Ranking minibinder variants against a HEPN domain-containing protein

The target is a HEPN domain-containing protein: MSLVRGSRLPDRDLELAAETLDAADYLLKGGYYNDAVSRAYYAMFYAARALLASRDLHPKGHKGLILQFGLEFVKRGFIEESYGRALSHAKERRETVDYNIDAAMSPDEAWIIVSDARDFLDRIDRAFDEMGFEN

The starting design is this 79-residue minibinder: MSRVEELNREIDELGEKYFKDEGQRNRFLRFARSGIAPPGMADSKIDAHYKKEGFTPEQRKAAVKIVLLAREVWELENQ

Here is the predicted structure of the unmutated complex.
Amino acid sequence: MSLVRGSRLPDRDLELAAETLDAADYLLKGGYYNDAVSRAYYAMFYAARALLASRDLHPKGHKGLILQFGLEFVKRGFIEESYGRALSHAKERRETVDYNIDAAMSPDEAWIIVSDARDFLDRIDRAFDEMGFEN
Amino acid sequence: MSRVEELNREIDELGEKYFKDEGQRNRFLRFARSGIAPPGMADSKIDAHYKKEGFTPEQRKAAVKIVLLAREVWELENQ
Repeated sequence: MSLVRGSRLPDRDLELAAETLDAADYLLKGGYYNDAVSRAYYAMFYAARALLASRDLHPKGHKGLILQFGLEFVKRGFIEESYGRALSHAKERRETVDYNIDAAMSPDEAWIIVSDARDFLDRIDRAFDEMGFEN
Repeated sequence: MSRVEELNREIDELGEKYFKDEGQRNRFLRFARSGIAPPGMADSKIDAHYKKEGFTPEQRKAAVKIVLLAREVWELENQ
């Protein structure tokens, strides 16, 4: 069954996630590794928020979002544990580079986190397909 | 044939040989070409990432090559 989404909130968050990941890719290619990681995390945040909104869940704050994503999708077996870990890891690394002027993201770690974000967005898209959303 | 054309051809051939599912192959190749690895990234780190993603040993060897080739293409086109 083709996934067709009529809700504006999930569609908007998915669009924002894809745009933010494109920005992360651009920053990574340019060698702006701290910024690339920040964008990668936000891409994952927006994608996770879209999936939660499809279940009428609207957690407050980053910690609330990650907790609810874990409880609703990972612990219940809908999403593999590695994706929950990738989201949590990206959040932790984004906080380090956004709030510590002496923090430097290694180039290799930035590539890994951006790659994890791409895989995460792909996984979220597949989750919407598996759930069979329609307009 | 230019060097860029040769490299892109090699990327496509490796993708077709080792990634039989067309959808998965196309997503992987698009991501490898967009998320360019930093200069000097160790093969072992690329391999470890794709091992975590569930690639077979043959797929990982191909993925390491593809990631490095995509970096080289990007360098030639942008520097």

All the structures and binding outcomes here come from prediction, and none has been measured.

The first design is A37F. The binder's Ala37 sits in the loop between helices 2 and 3 and rests against the target's Trp111. With phenylalanine there, the binder is far less likely to bind, by the model. No reliable complex emerges, so there are no new contacts to inspect. Probably the loop lies too close to the tryptophan to admit an extra ring.

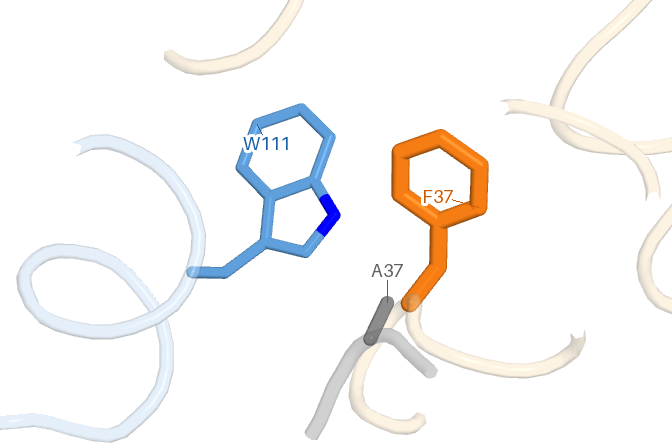
A37F, with the old side chain in gray, the new one in orange and the target's Trp111 in blue. Dashes in these pictures mark polar contacts in a single prediction; the text follows the consensus of the predictions, so the two can differ.

Again from the starting design, M41D changes a loop methionine that lies against the target's Asp108, Trp111 and Ile112. This is predicted to weaken binding greatly, and the model cannot settle on a placement. Aspartate likely gives up the nonpolar contact while bringing a negative charge close to Asp108.

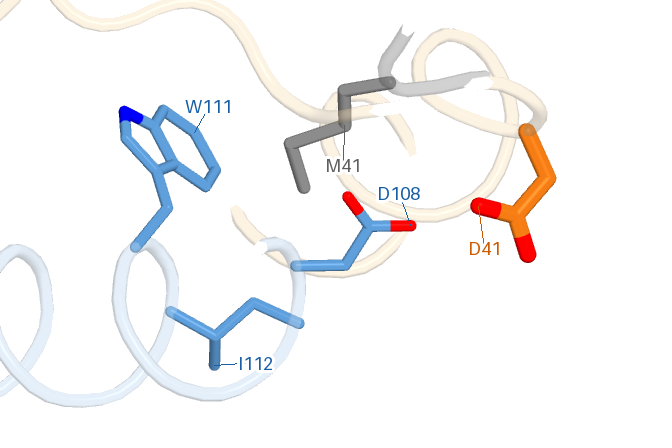
M41D laid onto the earlier design's pose, with the target's Asp108, Trp111 and Ile112.

S34N alters the end of binder helix 2, where Ser34 only grazes the target's Asp25, Lys29 and Arg118. The model finds this design more likely to bind, and it becomes the best design so far. Asn34 brushes the same residues just as lightly, and the binder's Pro38 loses its contact with the target's Tyr33, so the contacts do not explain the gain.

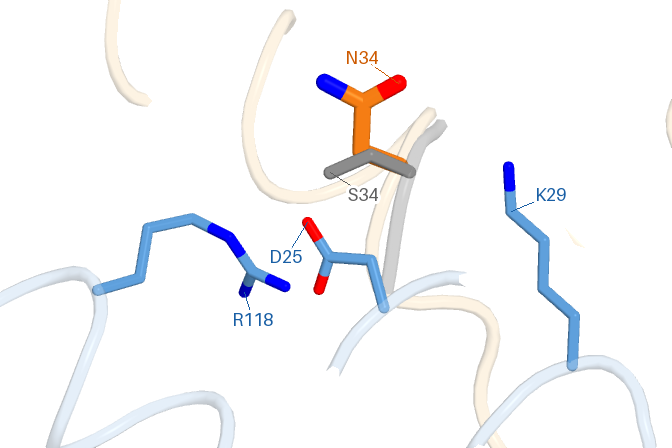
S34N beside the target's Asp25, Lys29 and Arg118.

With Asn34 carried forward, G35T adds a side chain to the loop's Gly35, whose backbone hydrogen-bonds to the target's Trp111. Predicted binding weakens sharply, and the edit is dropped. The binder takes a different pose, with Thr35 making only glancing contact with the target's Arg39. In this sequence, the original arrangement may not accommodate a branched side chain.

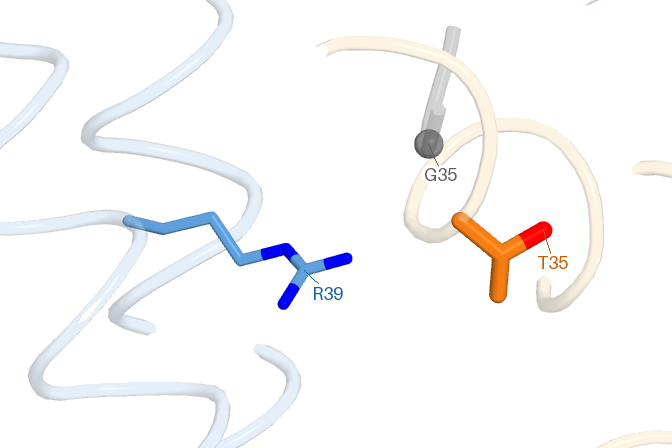
G35T, with the old binder laid onto the new pose and the target's Arg39 drawn.

N34Y puts tyrosine in place of the binder's Asn34, at the fringe of the target's Asp25, Lys29 and Arg118. By the model, the result is much less likely to bind than the best design so far. It has no dependable pose. Since serine and asparagine both fit, the size of the ring is a plausible cause.

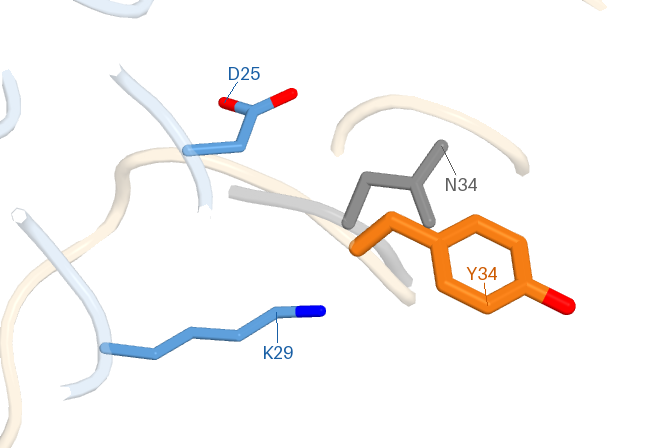
N34Y placed on the earlier design's pose, near the target's Asp25 and Lys29.

F31G removes the side chain of Phe31 in binder helix 2, which leans on the target's Arg118. The edit is predicted to strengthen binding, making S34N+F31G the best design so far. Gly31 hardly reaches Arg118, while the binder's Pro38 regains contact with the target's Tyr33. Glycine usually costs both packing and helix stability, so the gain suggests that the ring was getting in the way, perhaps by crowding Arg118.

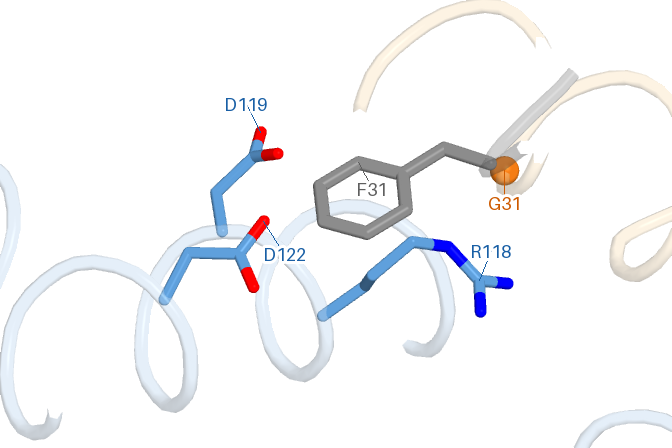
F31G with the target's Arg118, Asp119 and Asp122.

On that background, A37W swaps the loop alanine touching the target's Trp111 for a tryptophan. Binding becomes far less likely in the model, which finds no convincing way to dock the binder. As with phenylalanine, a space suited to a methyl group probably cannot hold an aromatic side chain.

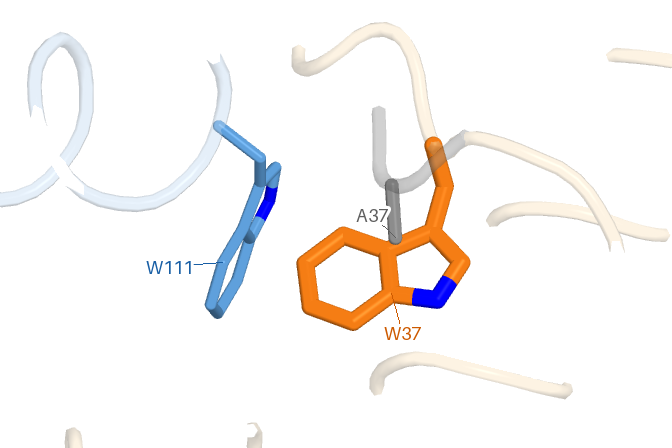
A37W overlaid on the earlier design's pose, next to the target's Trp111.

H49L is in binder helix 3, where His49 contacts the target's Trp111 and Ser115. The prediction is for much weaker binding. Leu49 still meets Trp111 but not Ser115, and the pose shifts. The binder's Pro38 comes away from the target's Tyr33, and its Tyr50 from Trp111. The binder's Glu53 also moves away from the like charge of the target's Asp116, but any relief is evidently too small. Leucine seems a poor substitute for a flat, polar ring here.

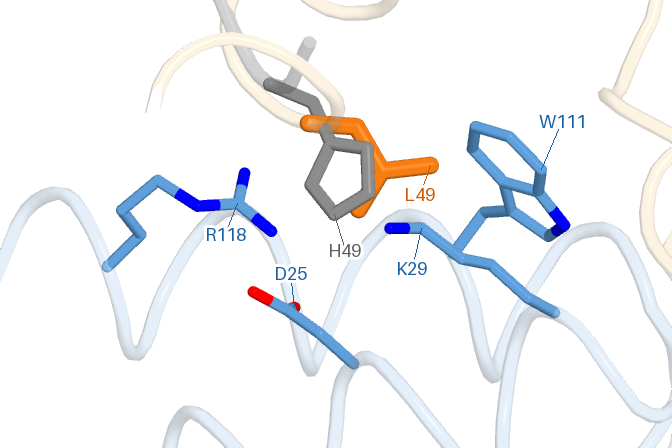
H49L, with the old binder laid onto the new pose and the target's Asp25, Lys29, Trp111 and Arg118 drawn.

P38I replaces the loop proline that nestles among the target's Tyr33, Pro107 and Trp111. This design is far less likely to bind, by the model, and its placement is uncertain. Isoleucine is also nonpolar, so what goes missing is probably proline's compact shape or its restraint on the loop backbone.

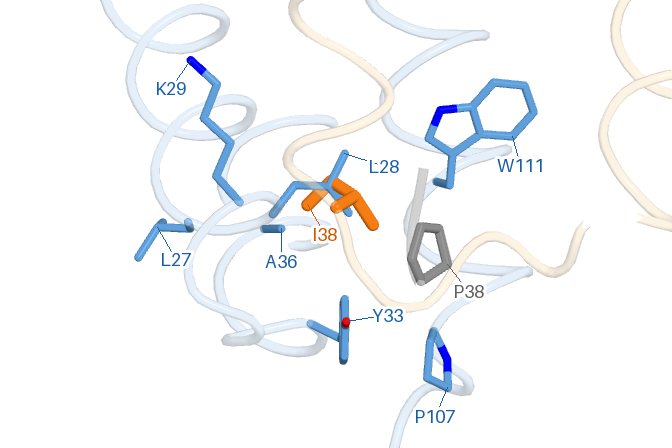
P38I on the earlier design's pose, among target residues including Tyr33, Pro107 and Trp111.

A37I tries a branched aliphatic residue where the binder's Ala37 meets the target's Trp111. It is predicted to weaken binding severely, with no well-defined complex. The apparent lack of room therefore extends beyond aromatic rings.

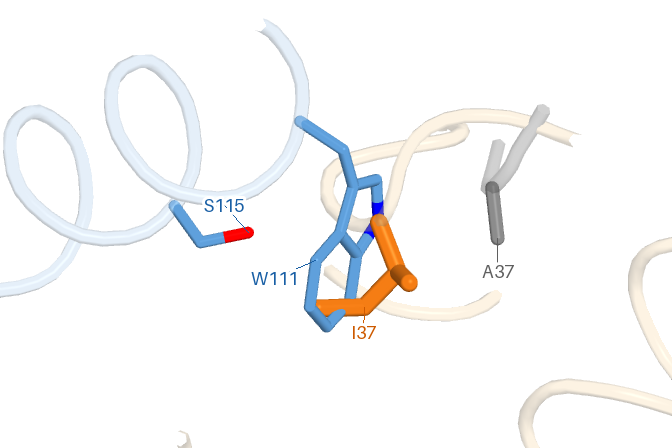
A37I laid onto the earlier design's pose, with the target's Trp111 and Ser115.

A37S adds just a hydroxyl to that same alanine against the target's Trp111. Even this leaves the design much less likely to bind in the model, again without a trustworthy pose. Bulk alone is a thin explanation for so small a change. Taken together, the edits at position 37 suggest a site that is both tight and nonpolar, where a hydroxyl would be buried without a partner.

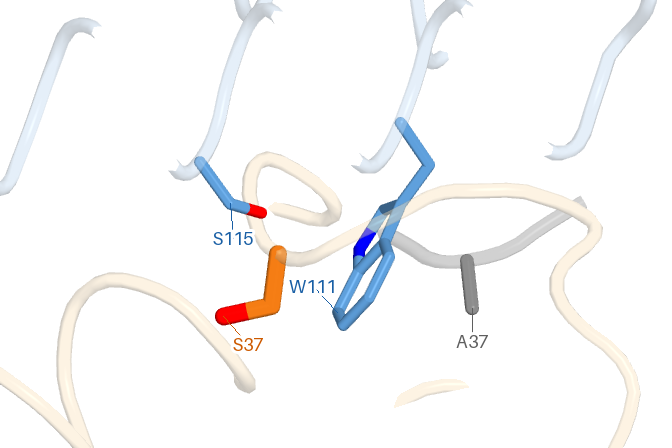
A37S superimposed on the earlier design's pose, beside the target's Trp111 and Ser115.

H49Y offers a larger ring in place of the binder's His49, which lies against the target's Trp111 and Ser115. Computed binding falls steeply, and no bound arrangement is predicted with confidence. Tyrosine may simply be too long. Alongside the leucine result, this suggests that histidine's particular size and polarity matter more than being hydrophobic or aromatic.

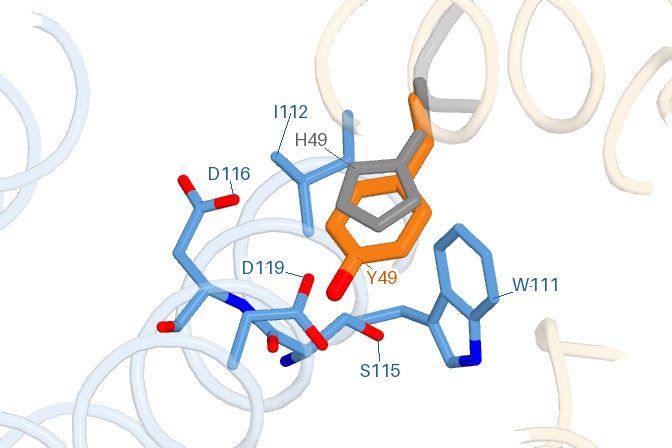
H49Y on the earlier design's pose, with the target's Trp111, Ile112, Ser115, Asp116 and Asp119.

M41S shortens the binder methionine that spans the target's Asp108, Trp111 and Ile112. The model rates this design far less likely to bind and cannot place it reliably. Serine is uncharged, so repulsion need not be the whole story for aspartate either. Both probably leave the nonpolar surface of Trp111 and Ile112 poorly covered.

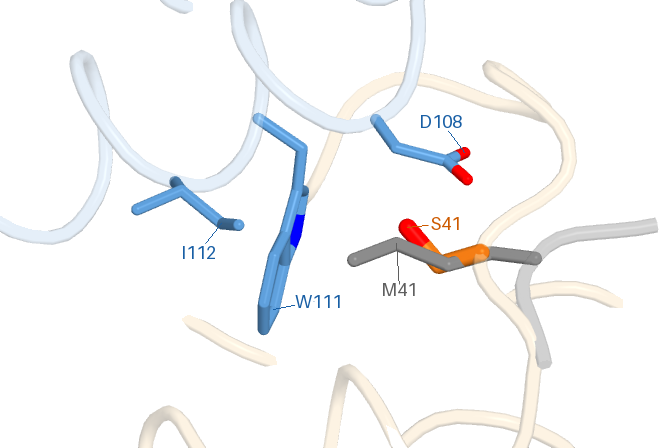
M41S placed on the earlier design's pose, facing the target's Asp108, Trp111 and Ile112.

G35T is now made on S34N+F31G, still the best design so far, in which the backbone of Gly35 hydrogen-bonds to the target's Trp111. This time the edit is predicted to strengthen binding, and it is carried forward. Thr35 keeps the backbone bond, adds hydrogen bonds to the target's Asp25 and Arg118, and packs against its Val114. Elsewhere, the binder's Arg30 ends up near the like-charged Arg118, and its Glu53 stops packing against the target's Asp119.

Threonine seems well matched to this mixed patch, with a hydroxyl for the charged residues and a methyl for the valine. The only sequence difference from the earlier G35T design is glycine instead of phenylalanine at position 31, so the effect depends on that neighbor, one helical turn away. Removing the ring may give Arg118 and the threonine room to meet. An edit rejected once can be worth repeating after its surroundings change.

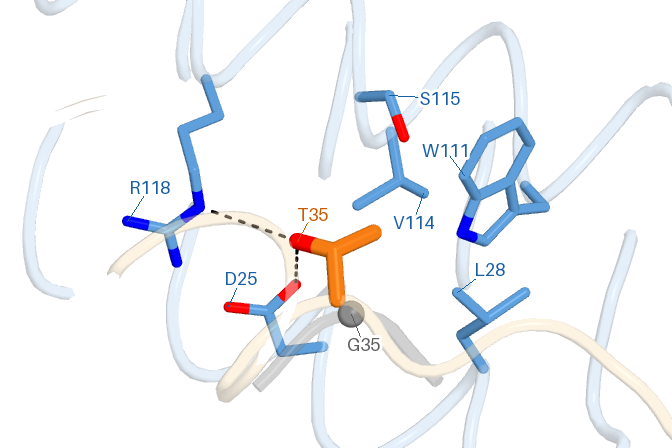
G35T among the target's Asp25, Leu28, Trp111, Val114, Ser115 and Arg118.

R30M takes the positive charge off Arg30 in binder helix 2, close to the target's Arg118. By the model, the design is about as likely to bind as before, so Arg30 stays. Met30 removes the pairing of like charges but makes scant contact with Arg118. The repulsion may be mild to begin with, as it often is between flexible side chains near solvent.

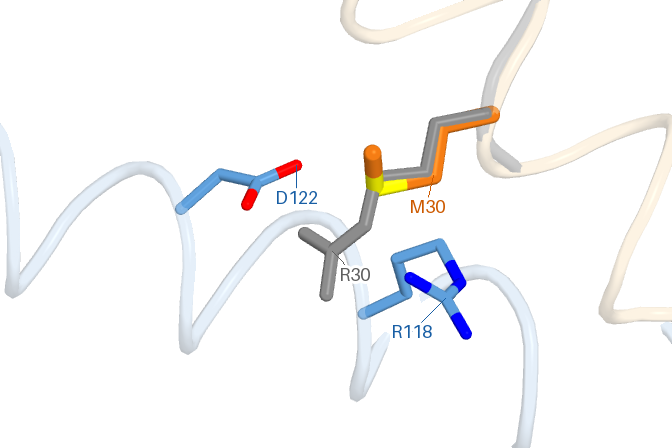
R30M with the target's Arg118 and Asp122.

K45I changes Lys45 of binder helix 3, which lies along the target's Asp108 and forms a salt bridge with it. Predicted binding is essentially unchanged, and the lysine is kept. Ile45 touches both Asp108 and the target's Ile112, but the salt bridge is gone and the binder's Met41 loses its own contact with Ile112. It looks like an even trade.

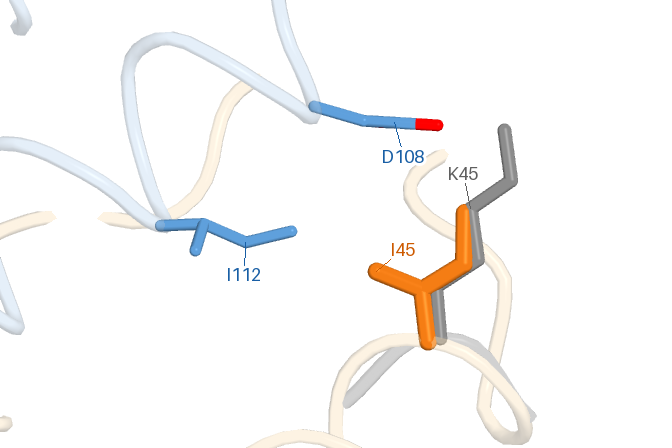
K45I next to the target's Asp108 and Ile112.

M41R puts a long, positive side chain where the binder's Met41 covers the target's Asp108, Trp111 and Ile112. A large loss of binding is predicted. Although it could in principle pair with Asp108, Arg41 makes no consistent contact with the target, and the salt bridge from the binder's Lys45 to Asp108 disappears too. Length apparently does not make up for the loss of nonpolar character.

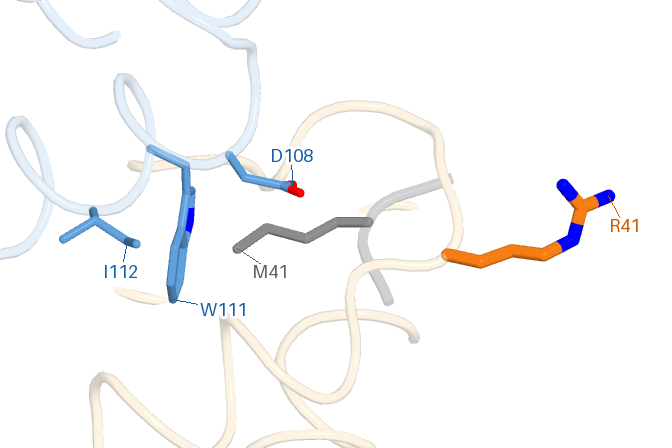
M41R with the target's Asp108, Trp111 and Ile112.

M41E substitutes glutamate, of roughly similar reach, for that methionine on the target's Asp108, Trp111 and Ile112. The design is much less likely to bind, by the model, and yields no credible pose. Aspartate, serine, arginine and glutamate differ in length and charge but are all polar, which points to lost hydrophobic packing as the shared cause.

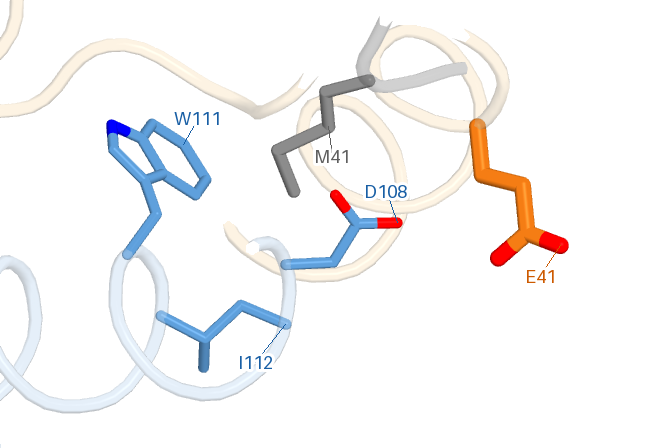
M41E laid onto the earlier design's pose, beside the target's Asp108, Trp111 and Ile112.

The best design overall is S34N+F31G+G35T. The model is confident of its interface and rates it far more likely to bind than the starting design.

Its sequence is: MSRVEELNREIDELGEKYFKDEGQRNRFLRGARNTIAPPGMADSKIDAHYKKEGFTPEQRKAAVKIVLLAREVWELENQ

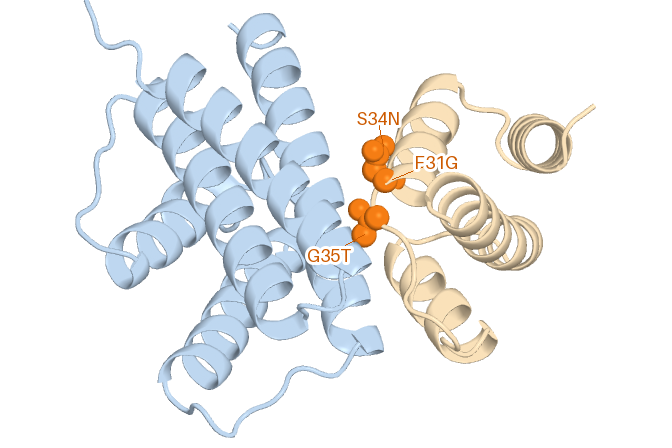
The whole final complex, with the target in pale blue, the binder in pale orange and the side chains that differ from the start as orange spheres.

The predictions favor a binder that fits closely around the target's Trp111. The binder's Ala37, Pro38, Met41, His49, Tyr50 and Val67 all pack against it, and the backbone at position 35 hydrogen-bonds to it. Among the residues tried, the model prefers tiny, nonpolar alanine at 37, proline at 38, long, hydrophobic methionine at 41 and histidine at 49. Tyr50 and Val67 are never varied, so their preferences are unknown.

Next to that core, the predictions favor threonine at binder position 35, reaching the target's Asp25, Val114 and Arg118, provided position 31 is glycine rather than phenylalanine. Asparagine is preferred at 34, for reasons the contacts do not reveal. The charges at binder positions 30 and 45 appear negotiable, since methionine and isoleucine, respectively, do about as well. The things to avoid, by the model, are added bulk or polarity at 37, polar or charged residues at 41, large rings at 31 and 34, and trading Pro38 or His49 for a residue that is merely hydrophobic or aromatic.